The binder covered a largely hydrophobic face of a β-sheet on its target, a nuclear transport factor 2 family protein. Small side chains made up one part of this surface and bulkier ones another, with charged and polar groups around the rim.

Target sequence: MNSEPVDIITRIRDAANAGDISELIGLYSSDIEYEDTAMRRNMRGLQETRDYLSPWIDRVDNFHMEIKACCASEGCGAFFWSYQGTILGDMPGLPPVKAGGVPFRLRGISFLRFNGNGKISFQIDSWNAADLTDQLAT

Starting minibinder, 66 residues: MTEDEEEFLEFIKSLLESYKAGDGKFTREEILVAAQAFLMAMQEEDEGASESAQAELKEIIELLSK

Co-folded model of the target and the binder:
């Protein structure tokens, strides 16, 4: 069965786990609208989306994402993920990270809409920012 | 129900409210996809979700499926 949305979601995980921001950004359309409801951030276009995603890869040691569940339909998909690593530097909108870094684990859900070229044109993430803030305070 | 499960459920409910209001932001099928992904995750042994959260999600899915 050809499951193009599921294939794209798998490529998100693989690119992120490989630290390949260029491959990851290549999955998005030039007119991408990206919302992170936990961080209350809205990104428009590839540059803003890259600027938002890069710190999660670049400032996290041993970054690892797992796909816990995935569902797709024509033109859209959603996946439930877990995300872990050690945050080594300050992240925009979050408390300072103590010397030596802070290990963390999060989970969340992302919804994706695809355009006619198979690129992600809309993404919205839901996760609990207070959960991360609590972990940074330990 | 954990705090992050509450967040995810409220996210799904917010999509449902948008759909009921007729604002055109999400189709019925799109909300179903998101709700189904969450329900599938909650049914995984490692993610363990409360029975009440699963019941609310199943009601939402049933409503949208007619």
């Amino acid at each position: 069965m050809n499951s193009e949305p599921v294939d794209i979601i798998t490529r998100i995980r693989d690119a992120a786990n490989a630290g390949d921001i260029s491959e990851l950004i290549g999955l998005y359309s030039s007119d991408i609208e990206y919302e992170d409801t936990a961080m209350r951030r809205n990104m428009r276009g590839l540059q803003e989306t890259r600027d938002y995603l890069s710190p999660w890869i670049d400032r996290v040691d041993n970054f690892h994402m797992e796909i816990k569940a995935c569902c797709a339909s024509e033109g859209c998909g959603a996946f439930f993920w877990s995300y872990q690593g050690t945050i080594l530097g300050d992240m925009p909108g979050l408390p300072p990270v103590k010397a030596g870094g802070v290990p963390f684990r999060l989970r969340g859900i992302s919804f994706l809409r695809f355009n006619g070229n198979g690129k992600i044109s809309f993404q919205i993430d839901s996760w609990n920012a207070a959960d991360l803030t609590d972990q940074l305070a330990t | 129900m954990t705090e992050d499960e509450e967040e995810f459920l409220e996210f799904i409910k917010s999509l449902l409210e948008s759909y009921k209001a007729g604002d055109g932001k999400f189709t019925r099928e799109e909300i179903l996809v998101a709700a189904q992904a969450f329900l599938m995750a909650m049914q995984e042994e490692d993610e363990g979700a409360s029975e009440s959260a699963q019941a609310e999600l199943k009601e939402i899915i049933e409503l949208l499926s007619k």

The binder's first helix laid Phe8 and Phe11 across target Phe80, Gly108, Ile109 and Ile124, and its second set Val33 and Ala37 against target Ala78. Between the helices, Phe26 met target Phe111 and Phe122. Below, residues numbered up to 66 are the binder's, and higher numbers are the target's. All structures and binding outcomes here were predicted by computation, and none was measured in a laboratory. Each mutant was built on and compared with the reference, meaning the best design up to that point.

## Mutant 1: positions 5, 7, 30

With glutamine in place of Glu5, isoleucine in place of Glu7 and alanine in place of Glu30, predicted affinity decreased sharply. Glu5 had formed a salt bridge with target Arg107, and Glu30 another with Arg113. Both disappeared, although Ala30 still touched Phe111 and Ile7 settled against Asn128. The lost charge pairing probably outweighed that new packing.

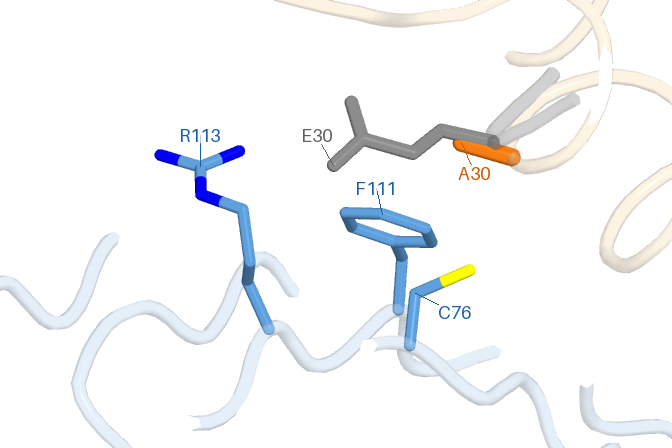
Alanine (orange) in place of Glu30 (gray), with target Cys76, Phe111 and Arg113 in blue. In every panel, a dashed line is a polar contact in that particular model; the text goes by what most predictions agree on, which may be fewer bonds.

## Mutant 2: positions 7, 29, 46

Asparagine in place of Glu7, threonine in place of Glu29 and glutamine in place of Asp46 made predicted binding weaker. Glu29 had hydrogen-bonded to target Ser73, which the shorter threonine hardly reached, and the unchanged Glu5 lost its salt bridge to Arg107. Either loss may have contributed. Position 7 still only grazed the target, and position 46 had no lasting contact.

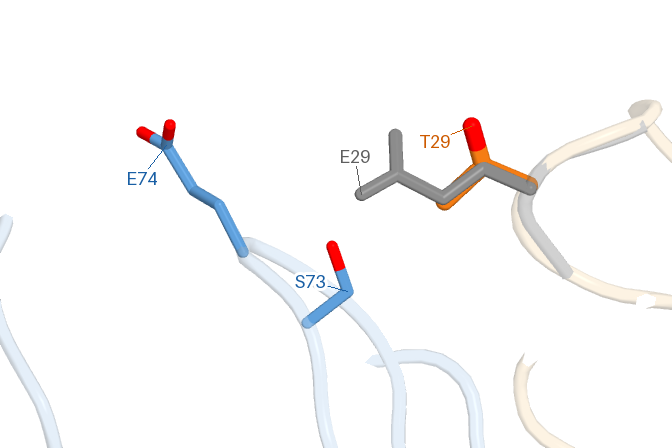
Threonine in place of Glu29, beside target Ser73 and Glu74.

## Mutant 3: positions 26, 38, 47

Carrying tyrosine in place of Phe26, tyrosine in place of Phe38 and methionine in place of Glu47, this mutant came out ahead in the prediction. Both rings kept their target partners: Phe111 and Phe122 for Tyr26, Phe80 for Tyr38. Met47 traded a salt bridge with Arg107 for packing against that residue and Phe80. The added nonpolar contact may have compensated for Asp4 and Glu5 also losing their bridges to Arg107, though no swap was tested alone. All three were carried into the new reference.

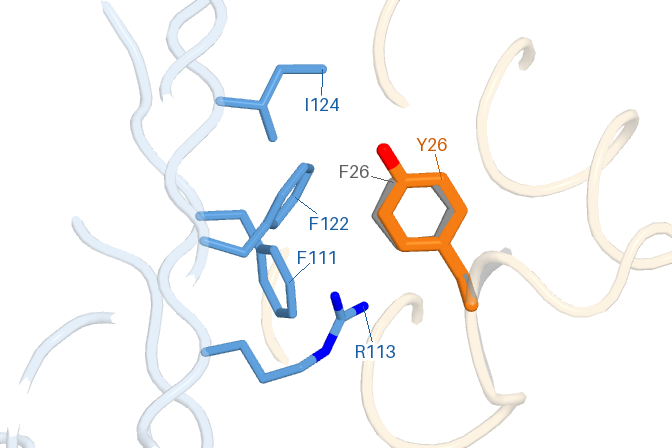
Tyrosine in place of Phe26, with target Phe111, Arg113, Phe122 and Ile124.

## Mutant 4: positions 11, 34, 36

Alanine in place of Phe11, methionine in place of Ala34 and valine in place of Gln36 sent computed binding far down. Phe11 had covered target Ile109, Ile124 and Ser126, none of which alanine held. Met34 gained contact with Phe111, and Val36 stayed on Cys71. Removing a large ring from the hydrophobic face seemed the likeliest cost.

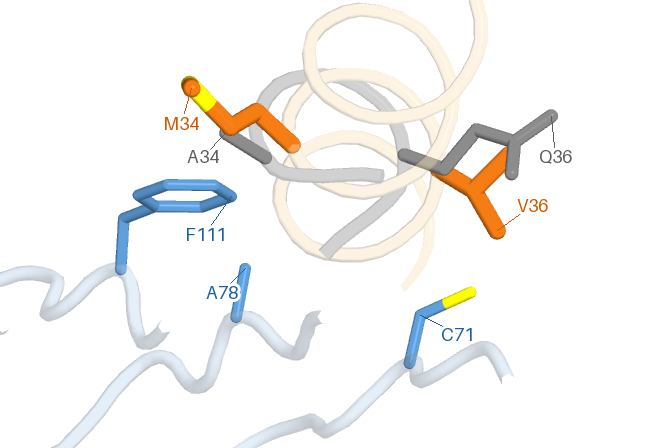
Methionine in place of Ala34 and valine in place of Gln36, near target Cys71, Ala78 and Phe111.

## Mutant 5: positions 4, 37, 55

With glutamine in place of Asp4, valine in place of Ala37 and glycine in place of Ala55, predicted binding was much weaker. Valine reached beyond target Ala78 to neighbours including Phe80 and Ile109, while Phe8 left Phe80 and Phe11 left Ile109. Position 4 exchanged its hydrogen bond to Asn128 for one to the Arg107 backbone. The altered ring packing may have hurt, and glycine, away from the target, could have destabilized the third helix.

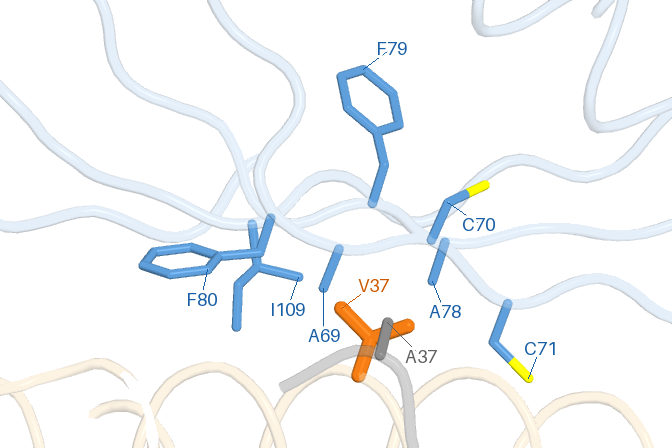
Valine in place of Ala37, with target Cys71, Ala78, Phe80 and Ile109.

## Mutant 6: positions 30, 34, 38

Lysine in place of Glu30, isoleucine in place of Ala34 and leucine in place of Tyr38 left this mutant far behind in the prediction. The binder could not be placed reliably, so its new contacts were unknown. Lysine put a positive charge where Glu30 had paired with target Arg113, and leucine removed a ring from Phe80, both plausible penalties.

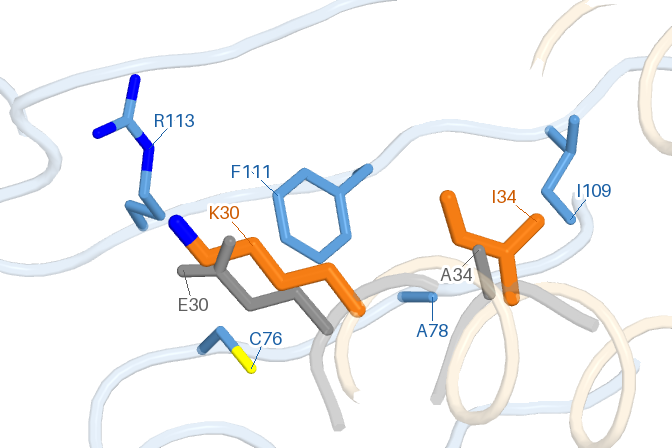
Lysine in place of Glu30 and isoleucine in place of Ala34, with target Ile109, Phe111 and Arg113.

## Mutant 7: positions 33, 37, 38

The swaps were tryptophan in place of Val33, leucine in place of Ala37 and asparagine in place of Tyr38, and predicted affinity decreased greatly. No trustworthy complex emerged. Val33 and Ala37 had sat close to the target sheet around Ala78, where much larger side chains probably lacked room. Asparagine also offered little to replace the aromatic contact with Phe80.

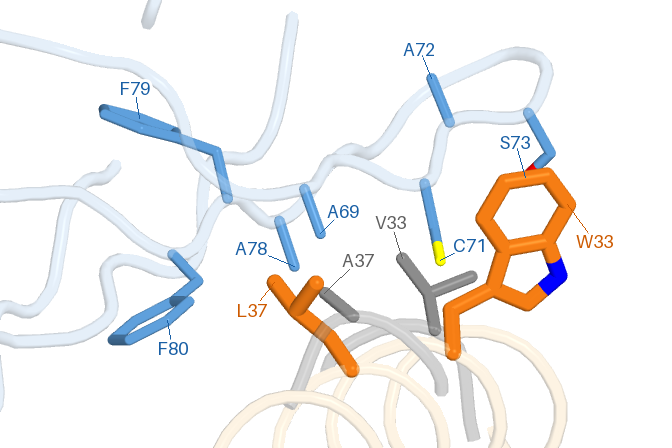
Tryptophan in place of Val33 and leucine in place of Ala37, with target Cys71, Ser73, Ala78 and Phe80.

## Mutant 8: positions 8, 11, 30

With lysine in place of Phe8, glutamine in place of Phe11 and phenylalanine in place of Glu30, computed binding went down steeply. The binder's position became uncertain. The swaps removed the rings that had covered target Phe80, Ile109 and Ile124, along with the acid facing Arg113. Polar side chains are costly to bury and presumably suited that greasy patch poorly.

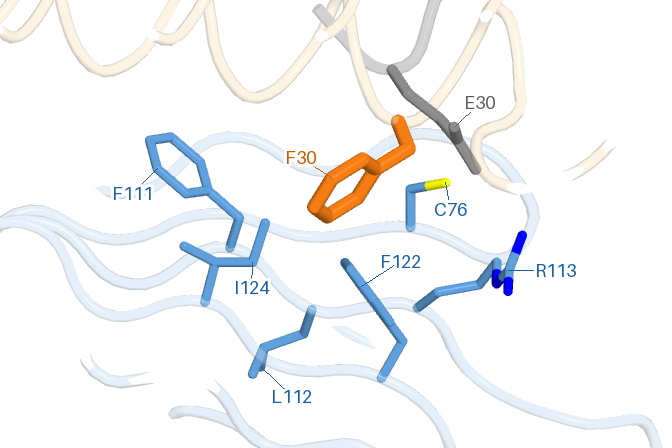
Phenylalanine in place of Glu30, with target Cys76, Phe111, Arg113 and Phe122.

## Mutant 9: positions 38, 44, 46

Lysine in place of Tyr38, arginine in place of Glu44 and tryptophan in place of Asp46 gave far weaker predicted binding. In the reference, Tyr38 had rested on target Phe80, and Asp46 had paired with Lys68, with Glu44 nearby. Lost packing and repulsion from Lys68 were possible causes, but the mutant yielded no dependable structure to check them against.

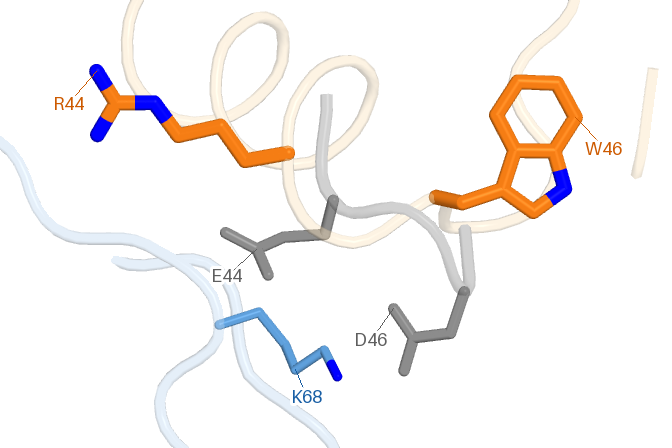
Tryptophan in place of Asp46 and arginine in place of Glu44, overlaid on the reference pose near target Lys68.

## Mutant 10: positions 4, 30, 46

Given glutamate in place of Asp4, lysine in place of Glu30 and tyrosine in place of Asp46, the binder came out far behind in the prediction. How it sat on the target was unresolved. Asp4 had hydrogen-bonded to target Asn128, while Glu30 and Asp46 had paired with Arg113 and Lys68. Reversing one charge and removing another probably spoiled the match to those basic residues.

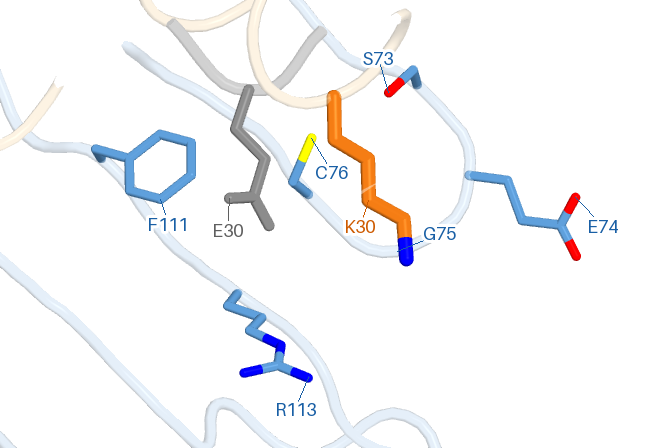
Lysine in place of Glu30, with target Glu74, Cys76, Phe111 and Arg113.

## Mutant 11: positions 7, 25, 40

Aspartate in place of Glu7, alanine in place of Lys25 and glutamine in place of Met40 produced a large decrease in predicted affinity. Asp7 gained a hydrogen bond to target Asn128 as Asp4 lost its own, and Ala25 kept the backbone hydrogen bond to Arg113. Gln40 touched Ala69 and bonded to the Cys70 backbone, where methionine had made only glancing contact. These contacts did not explain the drop.

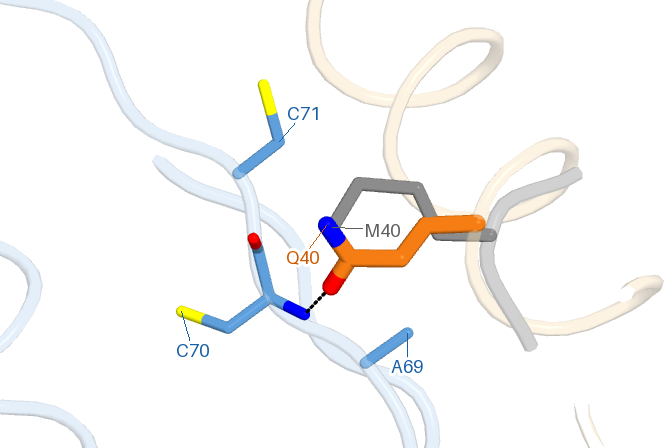
Glutamine in place of Met40, beside target Ala69, Cys70 and Cys71.

## Mutant 12: positions 11, 30, 41

With leucine in place of Phe11, glutamine in place of Glu30 and isoleucine in place of Ala41, computed binding went far down. The modelled complex was too uncertain to read. Glutamine lacked the charge for the salt bridge to target Arg113, leucine may have covered Ile109 and Ile124 less well than a ring, and isoleucine may have crowded Phe80, which alanine had already touched.

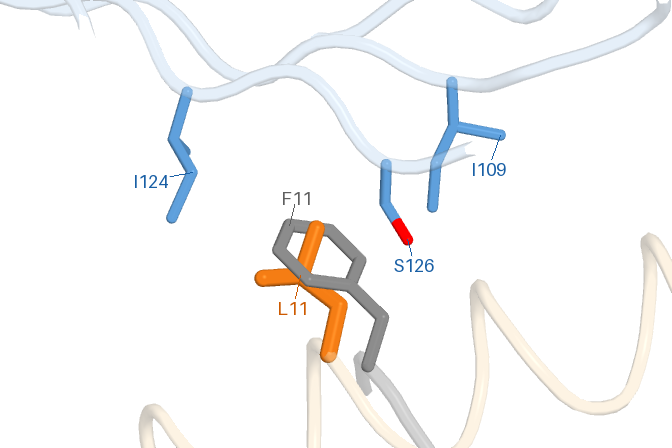
Leucine in place of Phe11, with target Ile109, Ile124 and Ser126.

## Mutant 13: positions 3, 26, 37

Tyrosine in place of Glu3, tryptophan in place of Tyr26 and valine in place of Ala37 made predicted binding much weaker. Tyr3 stayed peripheral, and Trp26 retained target Phe111 and Phe122. As in mutant 5, Val37 reached Phe80 and Ile109, Phe8 came off Phe80, and the hydrogen bond from position 4 to Asn128 vanished. That shared rearrangement may have cost more than the added contacts returned.

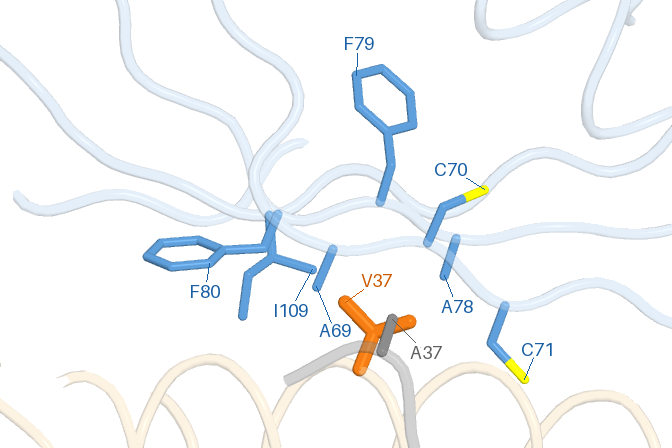
Valine in place of Ala37, among target Cys70, Ala78, Phe80 and Ile109.

## Mutant 14: positions 26, 33, 40

With asparagine in place of Tyr26, glutamate in place of Val33 and isoleucine in place of Met40, predicted affinity decreased steeply. No reliable binding arrangement was found. Asparagine removed the ring lying against target Phe111 and Phe122, and glutamate would probably have buried a charge in valine's snug site by Cys71, Gly77 and Ala78.

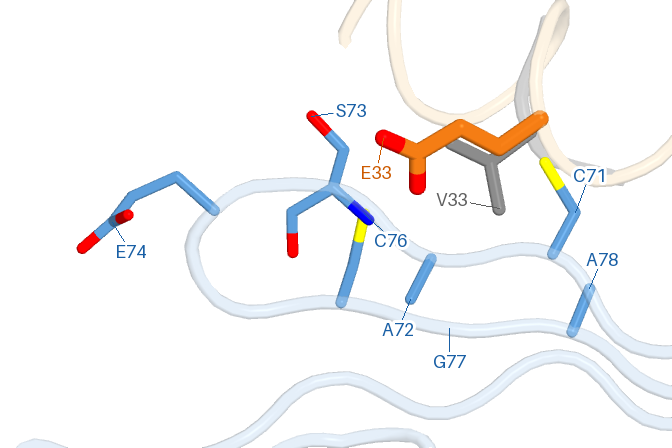
Glutamate in place of Val33, overlaid on the reference pose with target Cys71, Ser73, Gly77 and Ala78.

## Mutant 15: positions 7, 34, 37

With asparagine in place of Glu7, isoleucine in place of Ala34 and valine in place of Ala37, predicted affinity increased. Positions 7 and 34 had only brushed the target, but Asn7 hydrogen-bonded to the Trp127 backbone and touched Asn128, and Ile34 leaned on Phe111. Val37 spread from Ala78 to Ala69, Cys70, Cys71 and Phe79. This time it stayed off Phe80, which Phe8 retained. Each swap had appeared in a losing mutant, suggesting that the accompanying changes mattered. All three entered the new reference.

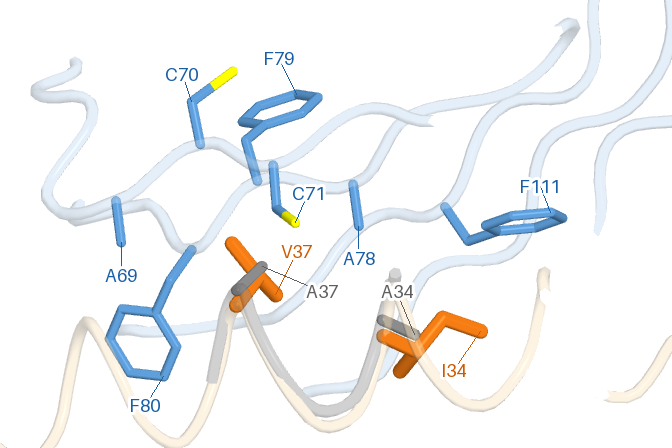
Valine in place of Ala37 and isoleucine in place of Ala34, with target Ala69, Cys71, Ala78 and Phe111.

## Mutant 16: positions 14, 29, 48

Glutamate in place of Ser14, lysine in place of Glu29 and leucine in place of Gly48 left computed binding essentially unchanged. None of these positions had held a steady contact in the reference. Lys29 now touched target Ser73 and hydrogen-bonded to the Glu74 backbone, apparently to little net effect. The swaps were not kept.

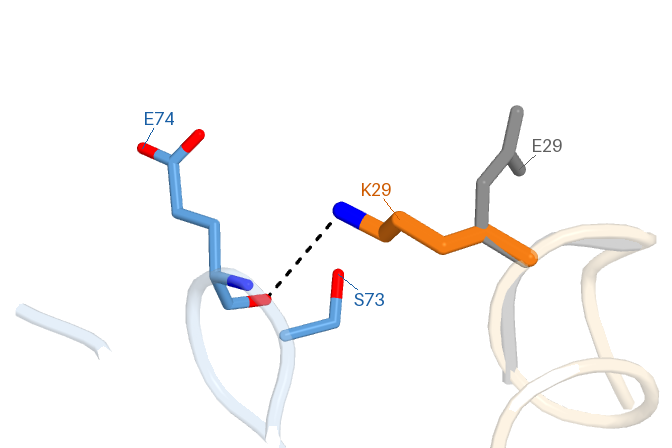
Lysine in place of Glu29, beside target Ser73 and Glu74.

## What the predictions favored

The best design overall was mutant 15, which included the swaps of mutant 3 and had stronger predicted binding than the start.

Final sequence: MTEDEENFLEFIKSLLESYKAGDGKYTREEILVIAQVYLMAMQEEDMGASESAQAELKEIIELLSK

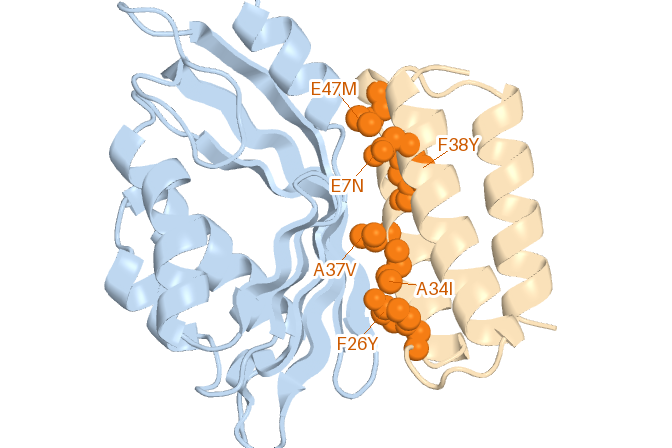
The final complex, with the target pale blue, the binder pale orange and side chains that differ from the start as orange spheres.

Because swaps always came in groups, the preferences of single positions remained inferences. The predictions favored aromatic rings over the target's large hydrophobic residues: Phe8 and Tyr38 on Phe80 and Ile109, Phe11 on Ile124, and Tyr26 on Phe111 and Phe122. Where the second helix lay close to the sheet, they favored compact nonpolar side chains, namely Val33, Ala41 and, together with Asn7, Ile34 and Val37. Met47 added flexible nonpolar cover for Phe80.

At the rim, the favored design kept acids at positions 30 and 46, facing target Arg113 and Lys68, and hydrogen-bonding side chains at 4 and 7, facing Asn128 and Trp127. Every mutant that replaced Glu30 or Phe11 fell far behind in the prediction. Other changes to avoid were positive charges opposite the basic rim, polar residues in the hydrophobic centre, very bulky ones at position 33, and extra packing that came at the expense of Phe8's contact with target Phe80.